Mutating an antibody Fv against the exodeoxyribonuclease 7 small subunit

The target is the exodeoxyribonuclease 7 small subunit from unclassified Caldilineaceae.

Target sequence: MEHNTESPTEQEQLPFEEAIRRLEQVVKDLESGDKTLDEALALYEEGKKLSALCDRYLQQAELKLKQWDDDATEVVDSYAEDTPI

Starting Fv: VH: QVQLQQSGPELVRPGVSVKISCKGSGYNFADDQMHWVKQSHAESLEWIGVILPGDGIKNYNQKFKDKATMTVDISSSTAYLELARLTSEDSAIYYCARQTYYYSFFKYWGQGTLVTVSS VL: DIVMTQTPKFLLVSAGDKVTITCKASQSVRFRLTWYQQKPGQSPKLLIYYGSDRNAGVPDRFTGSGYGTDFTFTISTVQAEDLAVYFCQQSYGIDYTFGGGTKVEIK

All structures and effects below come from predicting the complex and rating its interface, not from measurement.

The first mutant carries K to T at position H:58 and Y to W at position L:96 (H: and L: mark the heavy and light chains, target residues have no prefix, and each chain is numbered sequentially). H:K58 grazes Q67, and L:Y96 hydrogen bonds to Q59. The prediction is a probably neutral change, so the starting Fv remains the current lead. Threonine still grazes Q67, while tryptophan loses the bond to Q59, which seems dispensable here.

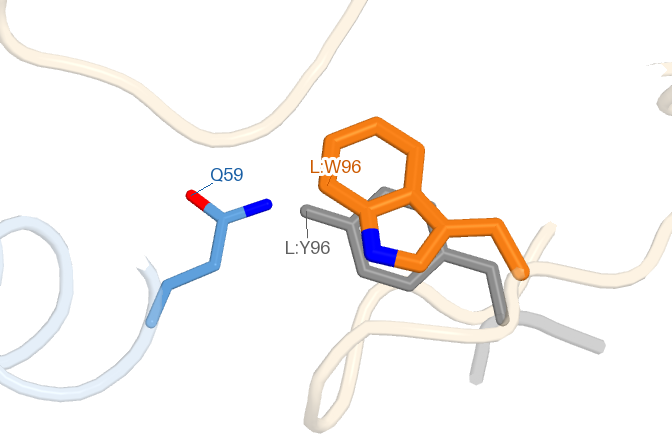
Y to W at L:96 beside Q59, with the old side chain gray, the new one orange and target residues blue. Dashes in these pictures mark polar contacts in a single prediction; some don't hold up in repeat predictions, and the text doesn't count them.

Next come N to P at position H:59 and Y to F at position L:50. H:N59 rests against L63 and K66, while L:Y50 touches K48 and A52 and makes a backbone hydrogen bond with K48. The computed outcome for target engagement is a loss. No reliable pose emerges. Proline may distort the backbone, but either mutation could be responsible.

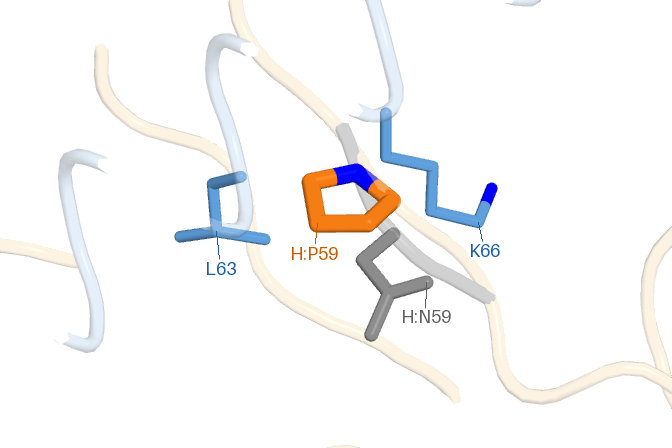
N to P at H:59, laid onto the earlier pose, with L63 and K66.

Consider Y to L at position H:101 with G to L at position L:93. H:Y101 contacts P8 and R56, and the two positions make backbone hydrogen bonds with R56 and Q59, respectively. Mutant and current lead are predicted to bind about equally. In a shifted pose, H:L101 keeps its bond and meets Y57 and Q60, while L:L93 has no lasting contact. The gains may offset the losses.

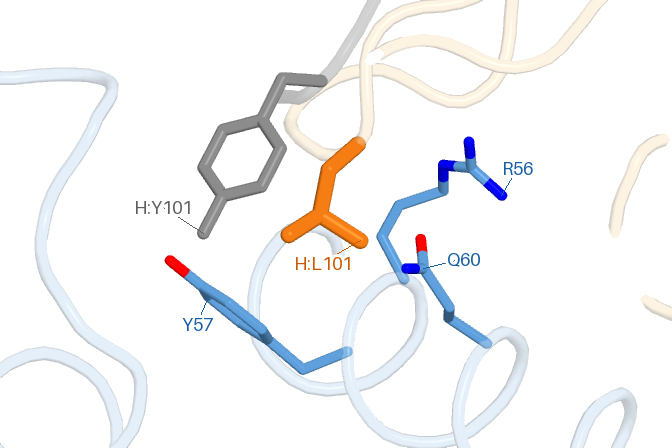
Y to L at H:101 with R56, Y57 and Q60, the old binder laid onto the new pose.

Another mutant pairs Y to R at position H:102 with Y to W at position L:50. H:Y102 lies against P8 and E12, and L:Y50 against K48 and A52. The modelled interface is likely on a par with the current lead's. Arginine retains E12 and tryptophan covers K49 and A52, suggesting that other large side chains can supply similar packing.

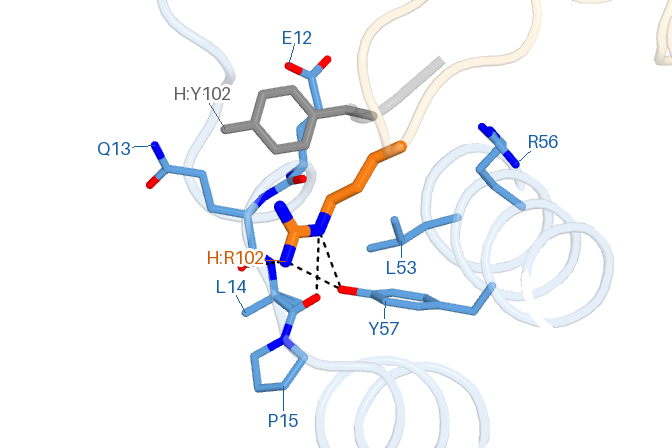
Y to R at H:102 near E12, L53, R56 and Y57, the old binder laid onto the new pose.

Now take G to S at position L:93, where glycine makes a backbone hydrogen bond with Q59. In the prediction, this appears neutral. Serine keeps the bond and adds no contact, which may be why little changes.

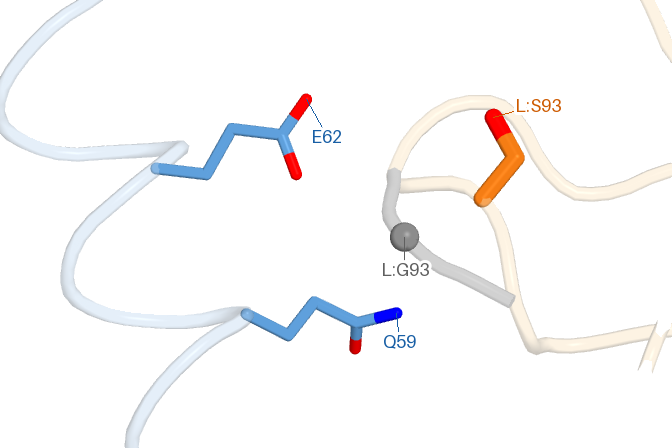
G to S at L:93 beside Q59 and E62.

Y to V at position H:102 and Y to K at position L:50 replace the ring against P8 and E12 and the ring against K48 and A52. The expected affinity trails the current lead's by a wide margin. There is no dependable pose to inspect. Losing both rings may cost packing, and lysine may be repelled by K48 and K49.

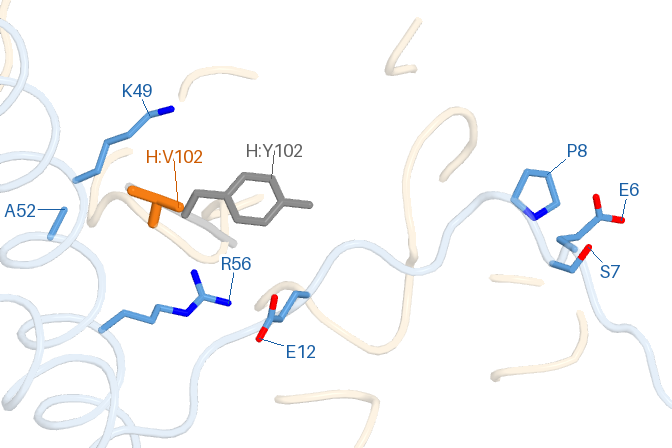
Y to V at H:102, with target residues including P8, E12 and R56.

The next mutant has I to F at position H:57 and R to K at position H:98. H:I57 sits against L63 and K64, and H:R98 forms a salt bridge with E6. By prediction, this is probably a much worse binder. It cannot be placed with confidence, so crowding of L63 by the larger phenylalanine is only a guess.

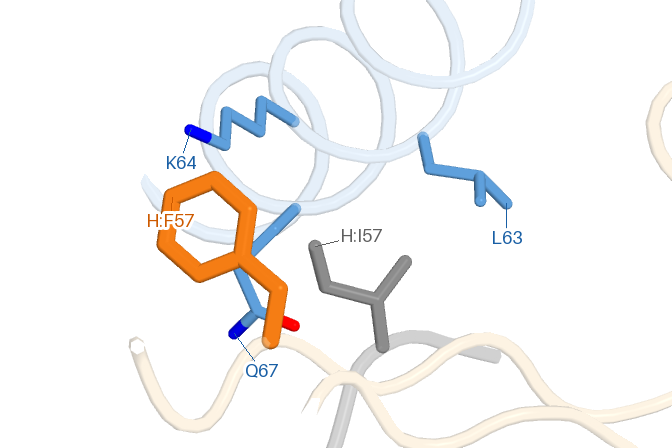
I to F at H:57 with L63, K64 and Q67.

Y to W at position H:102 comes with I to V at position L:94. H:Y102 touches P8 and E12, while L:I94 spans Q59, E62, L63 and K66. The predicted outcome is essentially no change. Tryptophan moves to Q11 and L53, and valine keeps only E62 and L63. A new salt bridge between L:D95 and K66 may make up for valine's shorter reach.

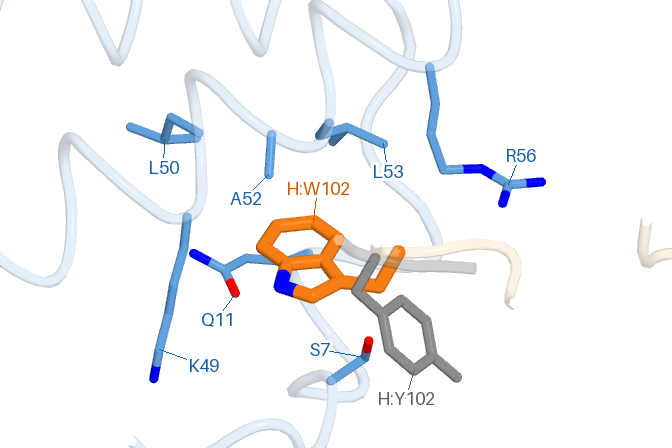
Y to W at H:102, with target residues including Q11 and L53.

Y to E at position H:103 replaces a CDR-H3 tyrosine that only brushes E12. Against the current lead, the mutant is predicted to bind tighter, and it becomes the new lead. The pose shifts: H:E103 makes a backbone hydrogen bond with R56, H:Q99 and L:R32 close against R56, and H:Y101 meets Y57. The contact of H:L52 with L63 and the H:R98 bridge to E6 are lost. An acidic loop plausibly suits the positive R56, although the glutamate forms no salt bridge.

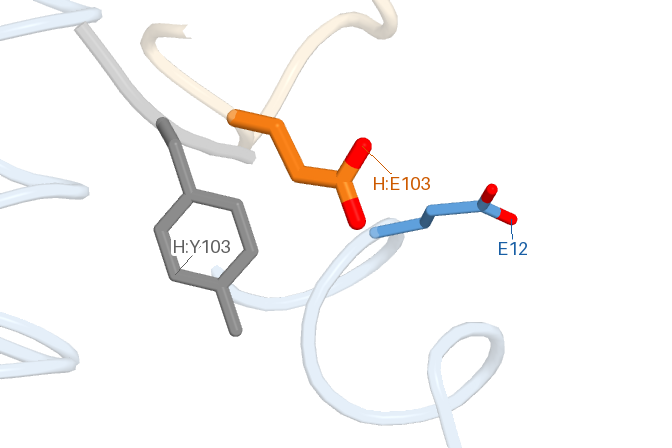
Y to E at H:103, shown with E12.

On this background come I to D at position H:57 and Y to K at position H:102. H:I57 now contacts L63, K64 and Q67, and H:Y102 contacts P8. The modelled interface is likely worse than the current lead's, and the pose is uncertain. Since arginine is tolerated at H:102 in an earlier pair, suspicion falls more on placing aspartate against the hydrophobic L63.

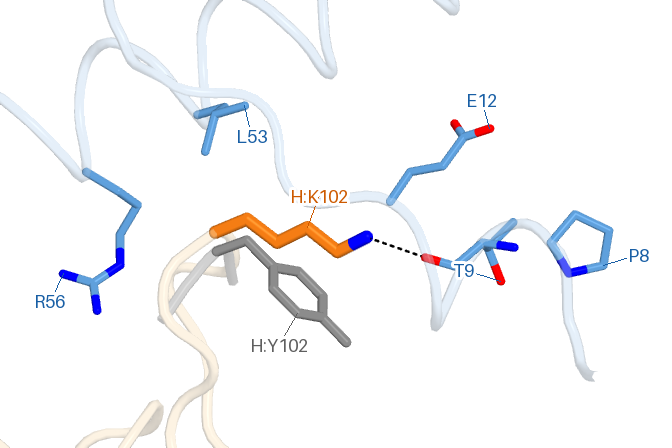
Y to K at H:102, with target residues including P8, E12 and R56.

In CDR-L3, S to W at position L:91 joins Y to F at position L:96. Both original residues hydrogen bond to Q59, L:S91 by a backbone bond. As computed, the pair appears to compromise binding. Tryptophan keeps the backbone bond, phenylalanine touches Q59 without bonding, and L:R32 stops packing against R56. The first mutant loses the L:96 bond without penalty, so bulk at L:91 may contribute, or that bond may matter more in this pose.

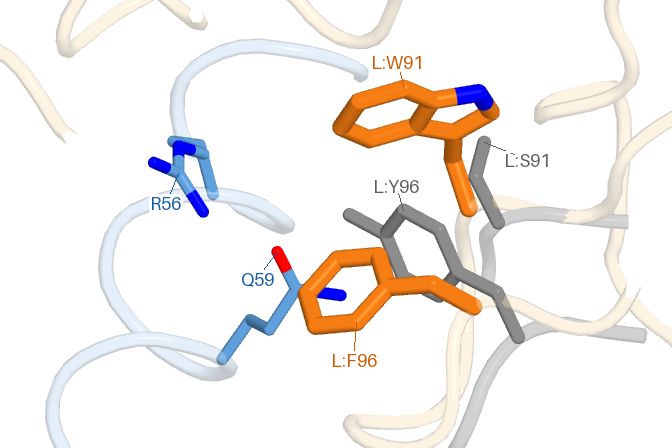
Y to F at L:96 and S to W at L:91, with R56 and Q59.

Next are Q to D at position H:33 and K to D at position H:107. H:Q33 hydrogen bonds to Q60, while H:K107 has no consistent target contact. The predicted affinity exceeds that of the current lead, and both mutations are carried forward. H:D33 forms a salt bridge with R56, H:Y101 gains a bond to Q60, and H:L52 returns to L63. L:R32 also parts from the like-charged R56. The bridge is an attractive explanation, but H:D107, though it makes no stable contact, may help through overall charge.

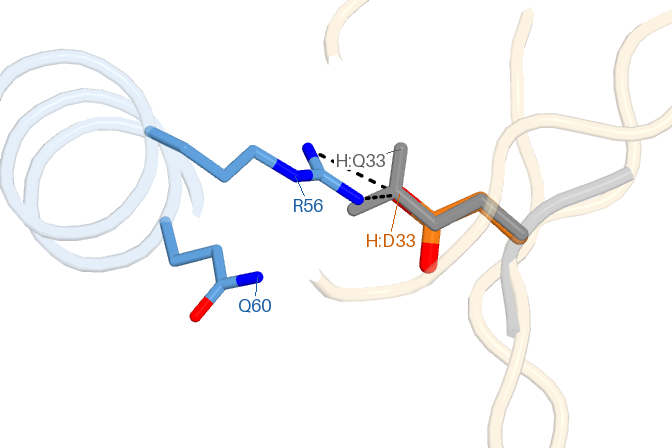
Q to D at H:33 with R56 and Q60.

R to D at position L:32 is combined with Y to F at position L:50. L:R32 forms a salt bridge with D55 and a hydrogen bond with Q59, while L:Y50 bonds to K48 and touches A52. The mutant is expected to bind about as well as the current lead. Aspartate sits against D55 despite their like charges, and phenylalanine keeps only A52. The L:32 bridge therefore seems to contribute little, and proline becomes the likelier cause of the second mutant's loss.

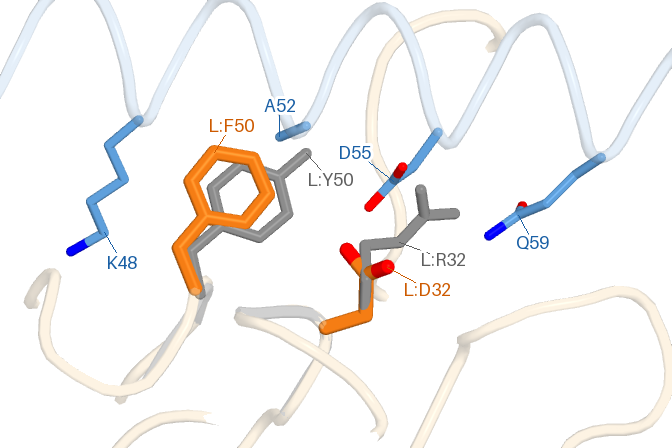
R to D at L:32 and Y to F at L:50 with K48, A52, D55 and Q59, the old binder laid onto the new pose.

Now consider I to V at position H:57 with S to R at position H:104. H:I57 covers L63, K64 and Q67, while H:S104 skims R56 and Q59. The computed interface is likely equal to the current lead's, so neither is kept. Valine holds L63 and K64, and arginine bridges to D55 and touches Q59. The pose shifts, bringing H:D31 to S7, P8 and T9 but costing CDR-H3 contacts with R56 and Q60, perhaps an even trade.

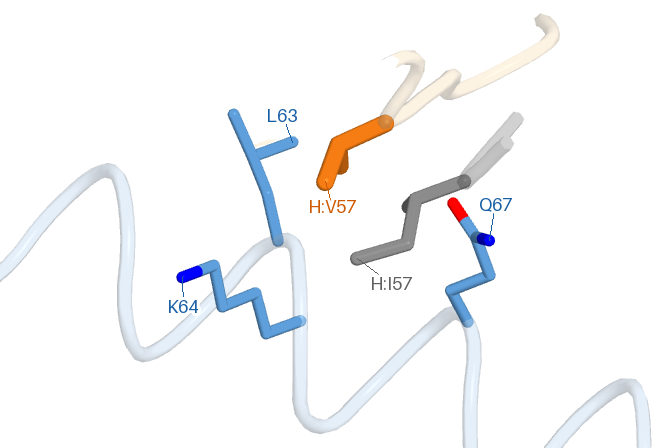
I to V at H:57 with L63, K64 and Q67.

T to A at position H:100 accompanies R to V at position L:32. H:T100 makes a backbone hydrogen bond with R56, and L:R32 engages D55 and Q59. In the model, the pair appears to boost binding, and this mutant becomes the current lead. Alanine hardly reaches R56, valine rests against D55, and L:Y92 gains contact with D55 and a backbone bond with Q59. Removing a long, positive side chain near R56 may let the light chain settle, though neither mutation is tested alone.

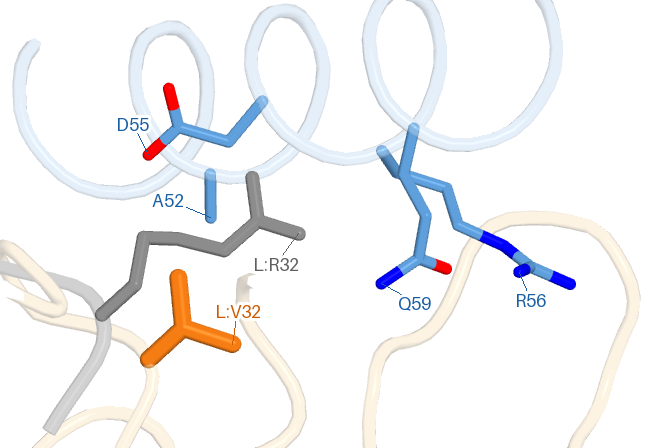
R to V at L:32 with A52, D55, R56 and Q59.

S to T at position H:104 adds a methyl group to a residue in glancing contact with R56. The predicted affinity trails that of the current lead. Threonine brushes A52 and R56, while H:I57 gains K64 and L:F31 gains Y44. These contacts do not explain the loss.

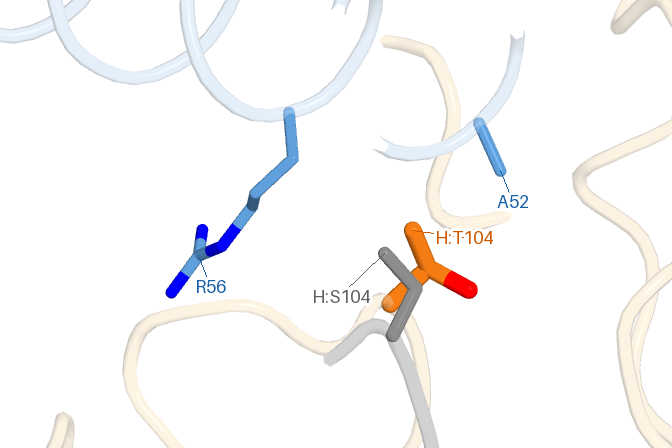
S to T at H:104 with A52 and R56.

F to M at position H:106 alters a residue with no persistent target contact. The prediction is a probably neutral change, and the current lead stands. Although H:I57 gains K64 and H:K58 makes a backbone bond with Q67, methionine itself stays off the target, which may explain the tolerance.

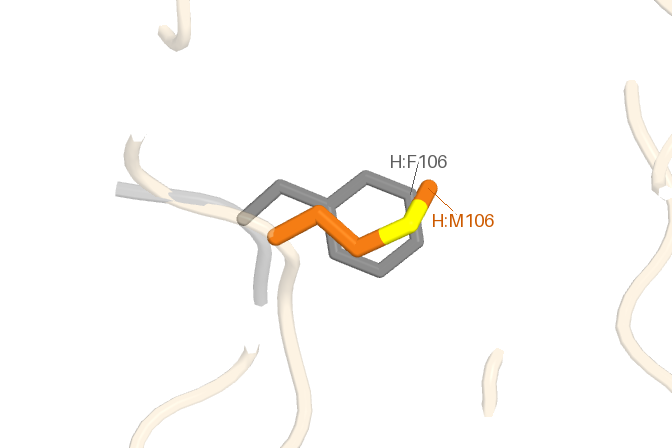
F to M at H:106, with no target residue close enough to draw.

The best design overall carries H:D33, H:A100, H:E103, H:D107 and L:V32. It is predicted to bind far better than the starting Fv, with moderate confidence in the modelled interface.

Final Fv: VH: QVQLQQSGPELVRPGVSVKISCKGSGYNFADDDMHWVKQSHAESLEWIGVILPGDGIKNYNQKFKDKATMTVDISSSTAYLELARLTSEDSAIYYCARQAYYESFFDYWGQGTLVTVSS VL: DIVMTQTPKFLLVSAGDKVTITCKASQSVRFVLTWYQQKPGQSPKLLIYYGSDRNAGVPDRFTGSGYGTDFTFTISTVQAEDLAVYFCQQSYGIDYTFGGGTKVEIK

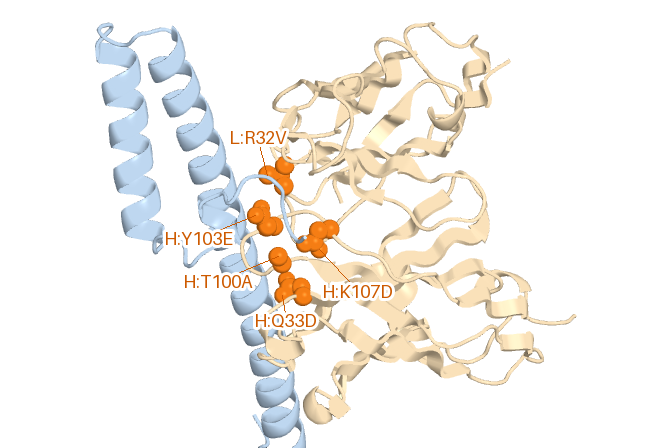
The whole final complex, with the target pale blue, the binder pale orange and side chains that differ from the start as orange spheres.

The predictions favor a binder that follows the target's helical face from K48 to K66 and offers R56 an acidic neighborhood. H:D33 supplies the salt bridge, H:Q99 the packing, and H:Y101 and H:E103 the backbone bonds. Every improvement makes the binder more negative, yet placement seems to matter: aspartate at L:32, beside D55, comes with no gain, whereas a small nonpolar valine there, paired with H:A100, does. In the final design, L:R30 provides the positive partner for D55.

Elsewhere, the favored design surrounds Q59 with backbone bonds from L:91 to L:93 and a hydrogen bond from L:Y96. It covers L63 with aliphatic side chains at H:52, H:57 and L:94, meets K48 and A52 with an aromatic ring at L:50, and pairs K48 with the acidic L:D53. A large side chain at H:102 lies along L53 and Y57.

The predictions argue most directly against threonine at H:104. From paired mutations, and so less certainly, they also disfavor proline at H:59, phenylalanine or aspartate at H:57, lysine at L:50 together with valine at H:102, and tryptophan at L:91 together with phenylalanine at L:96.